Edits to a nanobody against a Sphingobacterium peptidase A2 domain-containing protein

The target is a peptidase A2 domain-containing protein from Sphingobacterium.

Target sequence: MYITLLAENIYMHIIPLELLQLEEEGFHILIEVNISGAVHKMVVDTGASKTVFDKSMLLESGIPETSFITSDLLSTGLGTNEMRSETTILQFNIQDWISKPLEVAILDLSTINYAYSQMQLPPIVGVLGGDILLNYGGIINYKKKTLTLNRKKTSPKSNFIKP

Starting nanobody, numbered sequentially rather than by an antibody scheme: QVQLVESGGGLVQAGGSLRLSCVVSGSISSRYNVGWYRQAPGKQRELVAAIYSGGRTVYVDSVKGRFTISKDNAKKTVYLQMNSLKPEDTADYFCNLQNRIGGWFEVWGQGTQVTVSS

Here is the predicted structure of the unmutated complex.
Amino acid sequence: MYITLLAENIYMHIIPLELLQLEEEGFHILIEVNISGAVHKMVVDTGASKTVFDKSMLLESGIPETSFITSDLLSTGLGTNEMRSETTILQFNIQDWISKPLEVAILDLSTINYAYSQMQLPPIVGVLGGDILLNYGGIINYKKKTLTLNRKKTSPKSNFIKP
Amino acid sequence: QVQLVESGGGLVQAGGSLRLSCVVSGSISSRYNVGWYRQAPGKQRELVAAIYSGGRTVYVDSVKGRFTISKDNAKKTVYLQMNSLKPEDTADYFCNLQNRIGGWFEVWGQGTQVTVSS
Repeated sequence: MYITLLAENIYMHIIPLELLQLEEEGFHILIEVNISGAVHKMVVDTGASKTVFDKSMLLESGIPETSFITSDLLSTGLGTNEMRSETTILQFNIQDWISKPLEVAILDLSTINYAYSQMQLPPIVGVLGGDILLNYGGIINYKKKTLTLNRKKTSPKSNFIKP
Repeated sequence: QVQLVESGGGLVQAGGSLRLSCVVSGSISSRYNVGWYRQAPGKQRELVAAIYSGGRTVYVDSVKGRFTISKDNAKKTVYLQMNSLKPEDTADYFCNLQNRIGGWFEVWGQGTQVTVSS
């Protein structure tokens, strides 16, 4: 075991993962989150650069529609089709871990949630992306089925390779 | 950039048929899910049918047996064949593409109107 000299007072939160096999989507990694007192599921995806949430489920959780703003982000990921992207500032819990307020993208996850419903599974409220995983030192342990997040951390920008 | 263009809508009598097309243009992998949605005036947009990246298709109960979604990878086109149309099928129809490669993103088309008269 190596002790890394990083920020002082590093406390790690260990969060249980669910591994779910979907016939057409491969494996999904799921965690349980709380939004405004309601329990939800999120997919954890290291390939997603930005955390995203389903619009309808946020509205049902009591997030006011007036908090959604049109952003310079025209879409999440790699594409656009002239539809404006919406964002909001959100804070949520994973057990005892509490996110800082962060700008998240808003999507309609009906298509993937329909697939979940066909397997008699609860819907996902969103996707936990690399913005959180990088900034909080995320460790995914498939053997132990855990996600570890630091309590509070800012990733140094010097960790990126510059051209 | 990825763009979606729907076409094939129009006015049709009840019992008739239409085929909607959703042409995917731009640089994208072949691993994407496509949903056809519809929105009637004063109502929320709702999923109608979807085709997943592995080829599996699903339909909501109100259209099952009447609508067929299919995909032509060579033409980068997703079709919605709508048979036995009813006045309650009148709506704007939108295709939605979601892709997980390189992040979770979605693209919406601008829609194509279907009007079914009695």

All structures and outcomes below are predictions from a structural model, plausible but not verified by measurement.

1. The first variant carries F105->Y in the binder's CDR3, where the phenylalanine rests against target T76 and G77. The modelled interface is about as good as before. Y105 lies against target M83 instead, and binder V58 gains contact with target Q118, probably an even trade. The starting design remains the parent, the best design so far, which is replaced only when a variant improves on it.

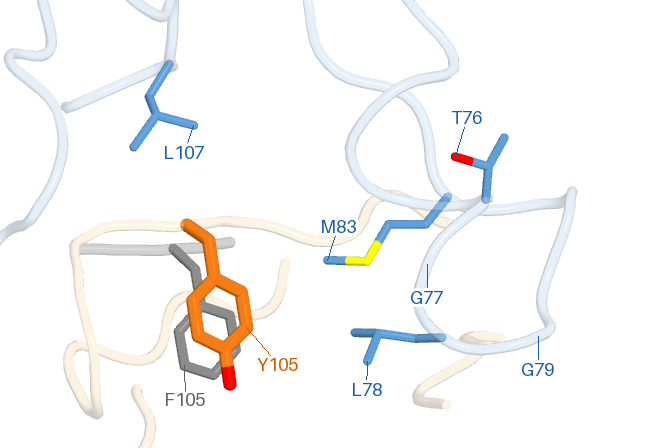
F105->Y near target T76, G77 and M83, with the old side chain gray, the new one orange and target residues blue. In every panel, a dashed line is a polar contact in that particular model; the text follows the consensus of the predictions, so the two can differ.

2. This variant combines Y59->W in CDR2 with Q98->L in CDR3. The backbone of Y59 hydrogen-bonds to target Y114, and Q98 bonds to the backbone of target D108. The result is expected to be a much weaker binder, and it has no reliable placement on the target. Leucine cannot make the glutamine's hydrogen bond, but the bulkier tryptophan could also be responsible.

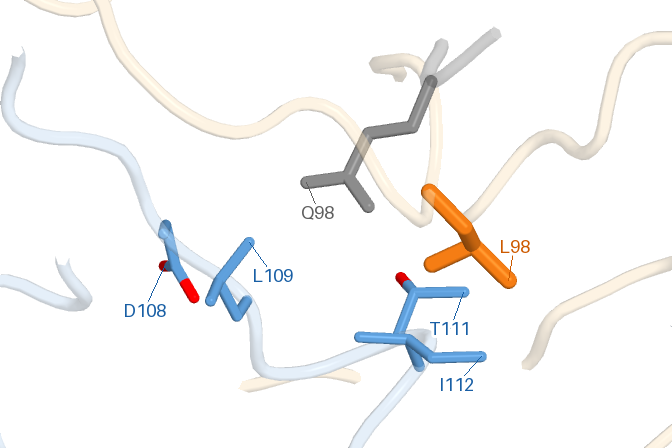
Q98->L, with the variant laid onto the parent's pose, near target D108, L109 and T111.

3. R56->I replaces a CDR2 arginine that lies against target E24 and forms a salt bridge with it. The modelled interface deteriorates sharply, leaving no dependable pose. This acidic target loop probably favors a long, positively charged partner over a hydrophobic one.

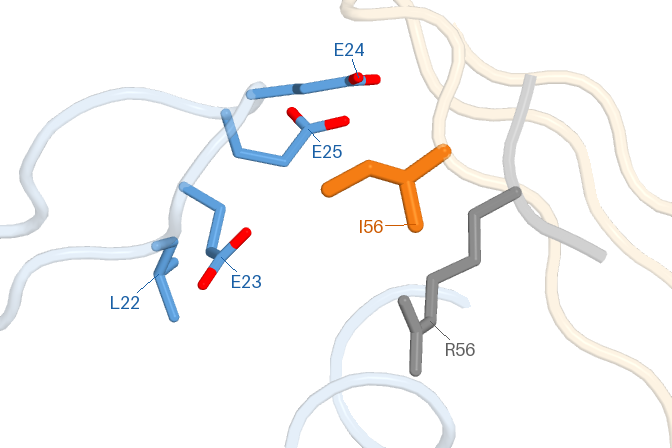
R56->I beside target E23, E24 and E25.

4. G103->I adds a side chain in CDR3, where the glycine shares a backbone-to-backbone hydrogen bond with target G47. Predicted binding is essentially unchanged, and the edit is not kept. The pose shifts, and I103 only grazes target S49. Binder L47 and R100 gain contacts around target T111 and I112, while binder Y37 and Y52 lose hydrogen bonds to target T111 and A115, respectively. These changes appear to cancel.

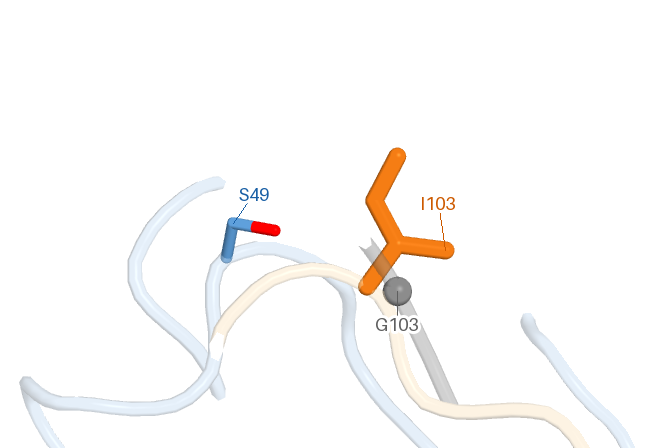
G103->I near target S49, with the parent laid onto the new pose.

5. R100->N alters a CDR3 arginine that forms a salt bridge with target E25 and hydrogen-bonds to that residue's backbone and to target H28. A weaker binder is expected. Its pose is uncertain, but asparagine is shorter and neutral, so loss of the charge pair is a likely cause.

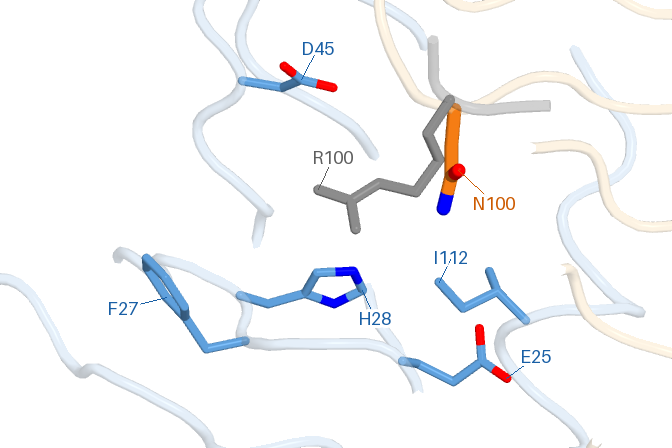
R100->N near target E25, H28 and D45.

6. R100->H puts histidine in place of the same arginine, the partner of target E25 and H28. The modelled interface deteriorates, and no new contacts can be assigned with confidence. Histidine can hydrogen-bond, but it is mostly uncharged at neutral pH and probably lacks the necessary reach.

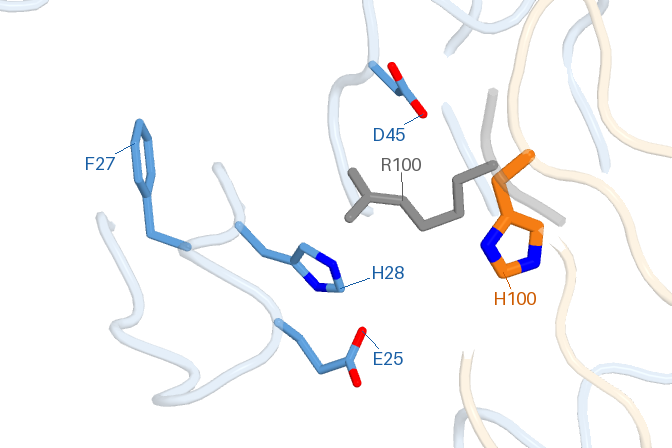
R100->H near target E25, F27 and H28.

7. R56->Y and Q98->L together change the binder's salt-bridge partner for target E24 and its link to the backbone of target D108. This variant is expected to bind far more weakly and has no well-defined pose. Each edit removes a polar interaction, and their shares of the loss cannot be separated.

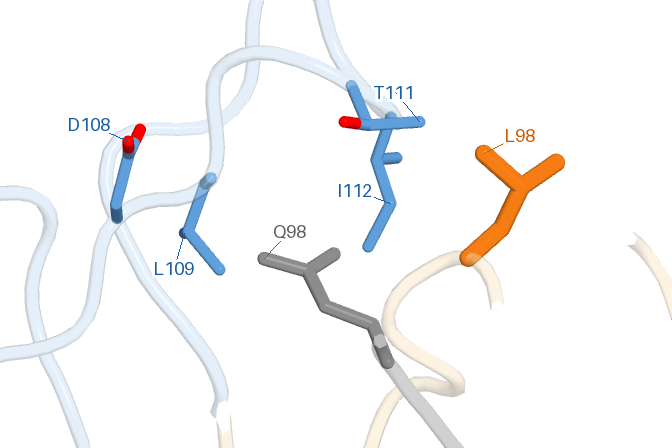
Q98->L near target D108, T111 and I112.

8. F105->G and E106->K alter adjacent CDR3 residues. F105 touches target T76 and G77, while E106 lies along target L107 and hydrogen-bonds to the backbone of target D108. The modelled interface deteriorates greatly, and the binder's position becomes uncertain. The missing ring, a more flexible loop or the reversed charge could each contribute.

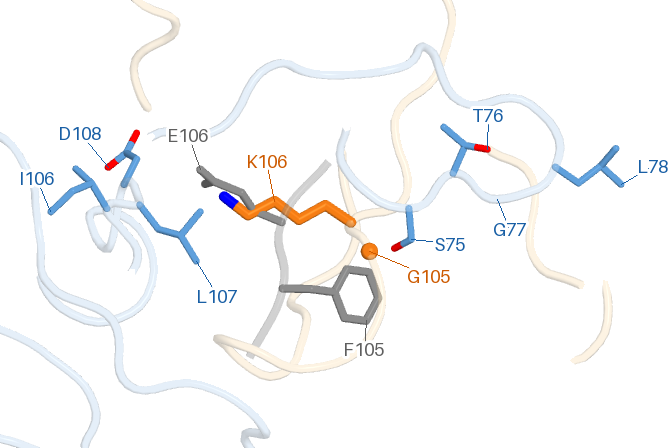
F105->G and E106->K near target T76, G77, L107 and D108.

9. Q98->T is paired with G102->Y, also in CDR3. Q98 bonds to the backbone of target D108, and G102 only brushes target G47 and L78. The pair is expected to give a weaker binder. Without a trustworthy pose the cause stays open: threonine may be too short for the bond, or tyrosine may crowd the loop.

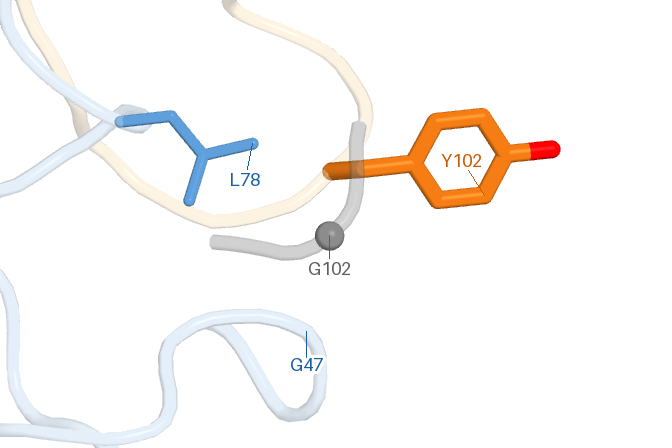
G102->Y beside target G47 and L78.

10. Y52->I accompanies G102->L. In CDR2, Y52 contacts target E24, T111 and A115 and hydrogen-bonds to the backbones of the latter two, whereas G102 sits at the fringe of target G47 and L78. The modelled interface deteriorates markedly, with no convincing pose. Losing the tyrosine's ring and hydroxyl is a plausible cause, though the leucine may also disturb CDR3.

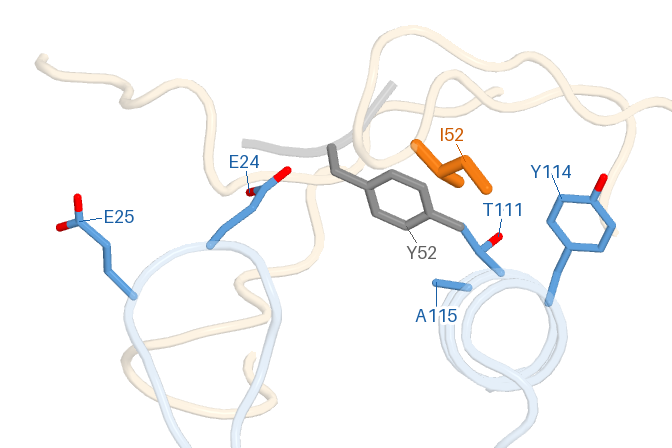
Y52->I among target E24, E25, T111 and A115.

11. N33->V changes a CDR1 asparagine that hydrogen-bonds to target E25. The variant is expected to be a much stronger binder and becomes the parent. V33 rests against T111 in a target helix, as does binder framework residue L47. Two binder tyrosines give up their hydrogen bonds to T111: Y37 now bonds to target D108, and Y52 to target E25. Valine probably suits the threonine's methyl group while freeing E25 to pair with Y52.

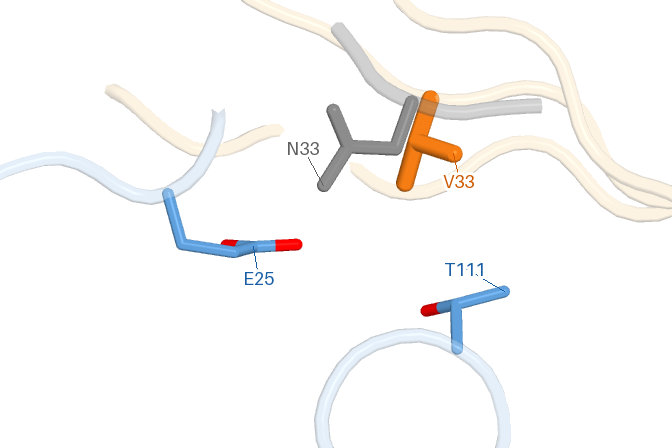
N33->V near target E25 and T111.

12. G102->D, made on the parent carrying V33, replaces a glycine in marginal contact with target G47. Predicted binding is much weaker, and the pose is unresolved. Aspartate might restrict the loop or be repelled by the acidic target surface, but the contacts do not establish a cause.

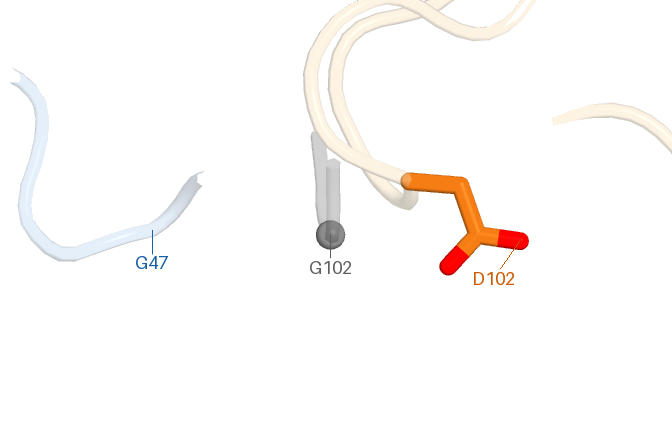
G102->D near target G47, with the variant laid onto the parent's pose.

13. Y52->F removes the hydroxyl from a tyrosine that now lies against target E24 and E25 and hydrogen-bonds to E25. The modelled interface deteriorates. F52 settles against target T111 and A115, which binder A50 and V58 also reach, while binder Y37, R100 and E106 lose hydrogen bonds to target D108 or T111. The hydroxyl likely holds the ring at the acidic loop, and added nonpolar contact does not seem to compensate.

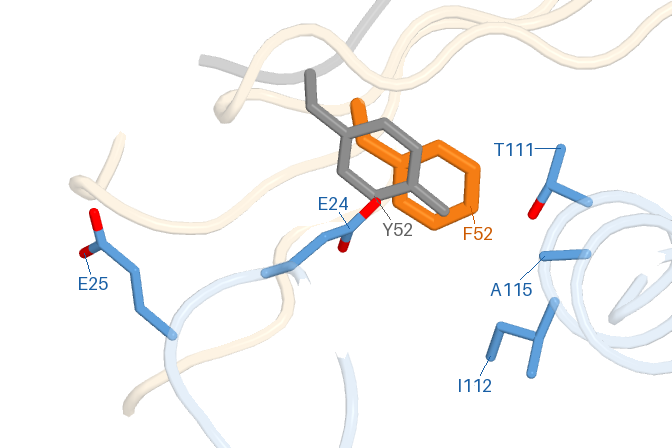
Y52->F among target E24, E25, T111 and A115.

14. G103->F and E106->W introduce two aromatic residues into CDR3. G103 bonds through its backbone to target G47, and E106 contacts target L107 and the backbone of D108. A far weaker binder is expected, and the model cannot place it reliably. Isoleucine is tolerated at 103 in the earlier parent, which casts some suspicion on E106->W, but neither edit is isolated.

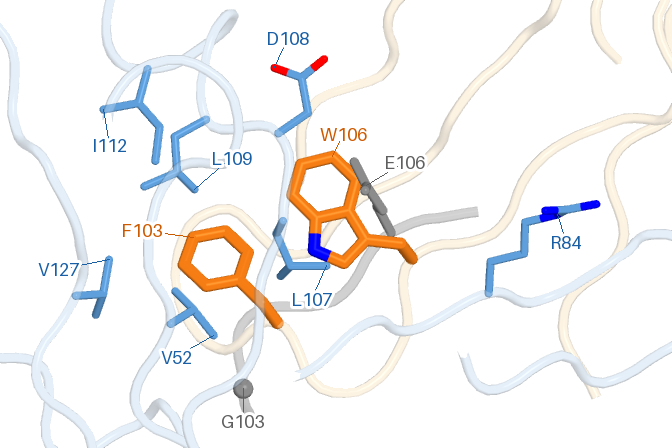
G103->F and E106->W with target V52, R84, L107 and D108.

15. R100->Y replaces an arginine that, in this parent, pairs with target E25, hydrogen-bonds to target T111 and touches target I112. The modelled interface deteriorates severely, and no clear pose emerges. Like asparagine and histidine, tyrosine lacks arginine's stable positive charge, which suggests that the salt bridge matters.

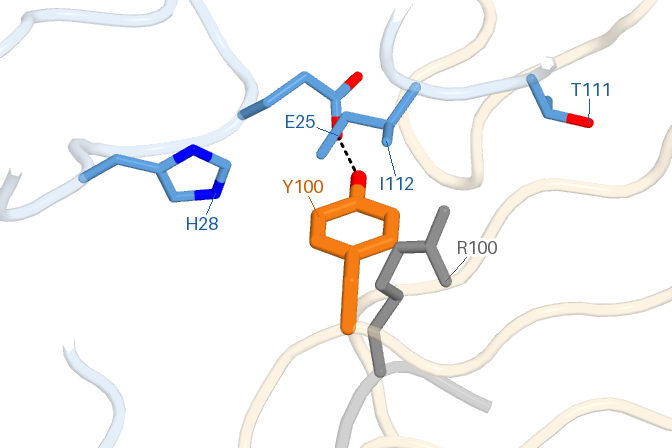
R100->Y near target E25, T111 and I112.

16. G54->T in CDR2 is combined with G102->D. G54 has no consistent contact with the target, and G102 lightly touches target G47. The modelled interface improves, and both edits pass into the new parent. T54 sits against target E24 and hydrogen-bonds to it, binder W104 gains packing against target D45, and D102 still only skims target G47. Because G102->D alone is strongly unfavorable on the same parent, the gain probably comes from threonine's hold on E24. The contacts do not explain why aspartate is now tolerated.

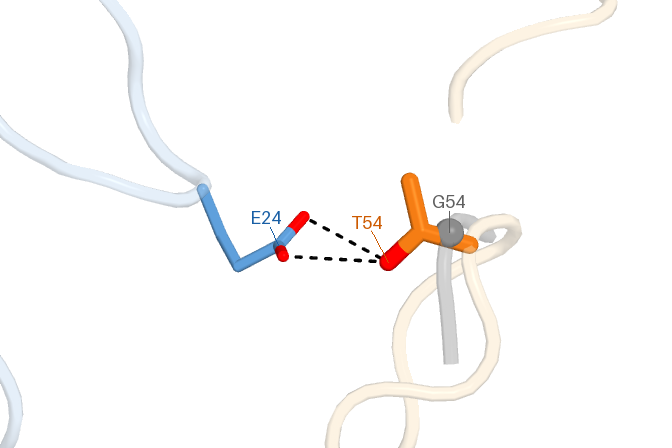
G54->T beside target E24.

17. Y52->F is made on the parent carrying T54 and D102, where the tyrosine still touches target E24 and E25 and bonds to E25. This variant is expected to be a much weaker binder. The pose shifts, with F52 moving to target T111 and I112. Binder R31 gains a salt bridge to target D45, and binder V33 and A50 gain contact with target T111, but T54 loses its hold on target E24 and R56 no longer lies against it. The hydroxyl appears to keep CDR2 aligned with the acidic loop.

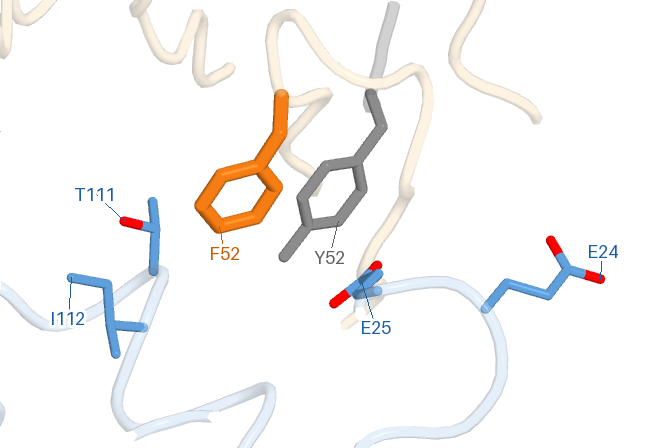
Y52->F among target E24, E25, T111 and I112.

18. E106->S shortens the CDR3 glutamate that lies along target L107 and hydrogen-bonds to the backbone of target D108. The modelled interface deteriorates steeply, leaving the pose in doubt. Serine is probably too short to maintain either interaction.

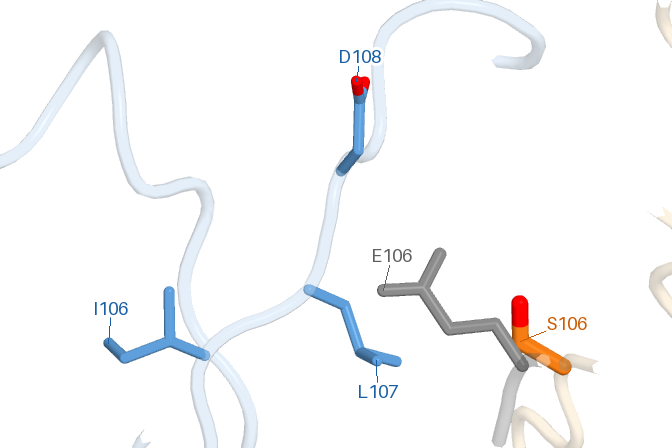
E106->S near target I106, L107 and D108.

The best design overall is variant 16, which carries N33->V, G54->T and G102->D. It is expected to be a much stronger binder than the starting nanobody, although its interface is predicted with only moderate confidence.

Final sequence: QVQLVESGGGLVQAGGSLRLSCVVSGSISSRYVVGWYRQAPGKQRELVAAIYSTGRTVYVDSVKGRFTISKDNAKKTVYLQMNSLKPEDTADYFCNLQNRIDGWFEVWGQGTQVTVSS

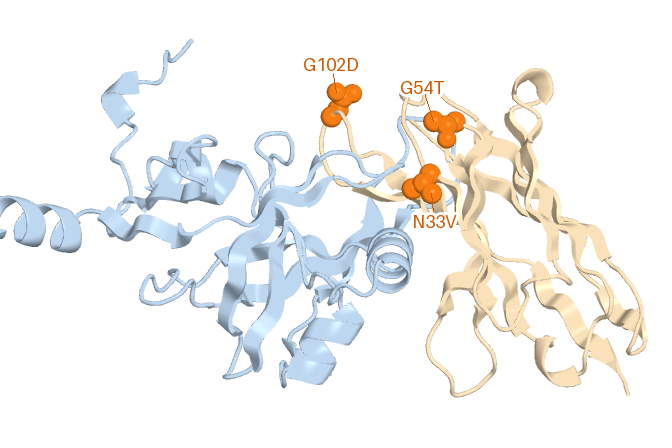
The final complex, with the target pale blue, the binder pale orange and side chains that differ from the start as orange spheres.

The predictions favor a binder that meets the target's acidic E23 to E25 loop with positive charges and hydroxyl groups. In the final design, binder R56 forms a salt bridge with target E23 and binder R100 with target E25, while binder Y52 and T54 hydrogen-bond to target E25 and E24, respectively. At binder position 33, near target T111, a small hydrophobic valine is strongly preferred to asparagine.

The target stretch from L107 to Y114 takes a mixture of packing and hydrogen bonds. The long polar side chains of binder Q98 and E106 lie along target L107 and reach the backbone of D108, and binder Y37, L47, V58 and Y59 cover target D108 and the adjoining helix. Binder W104 bonds to target D45 and fills a hydrophobic patch including target L107, L109, I112 and V127, although no variant tests it.

The predictions argue against neutral replacements for binder R56 or R100, removing the hydroxyl of Y52 and shortening E106. Replacing Q98 is also suspect, but is tested only alongside other edits. Binder position 102 calls for caution, since aspartate is accepted there only together with T54. Tyrosine at 105 and isoleucine at 103 are each tolerated in the starting design, with no predicted gain.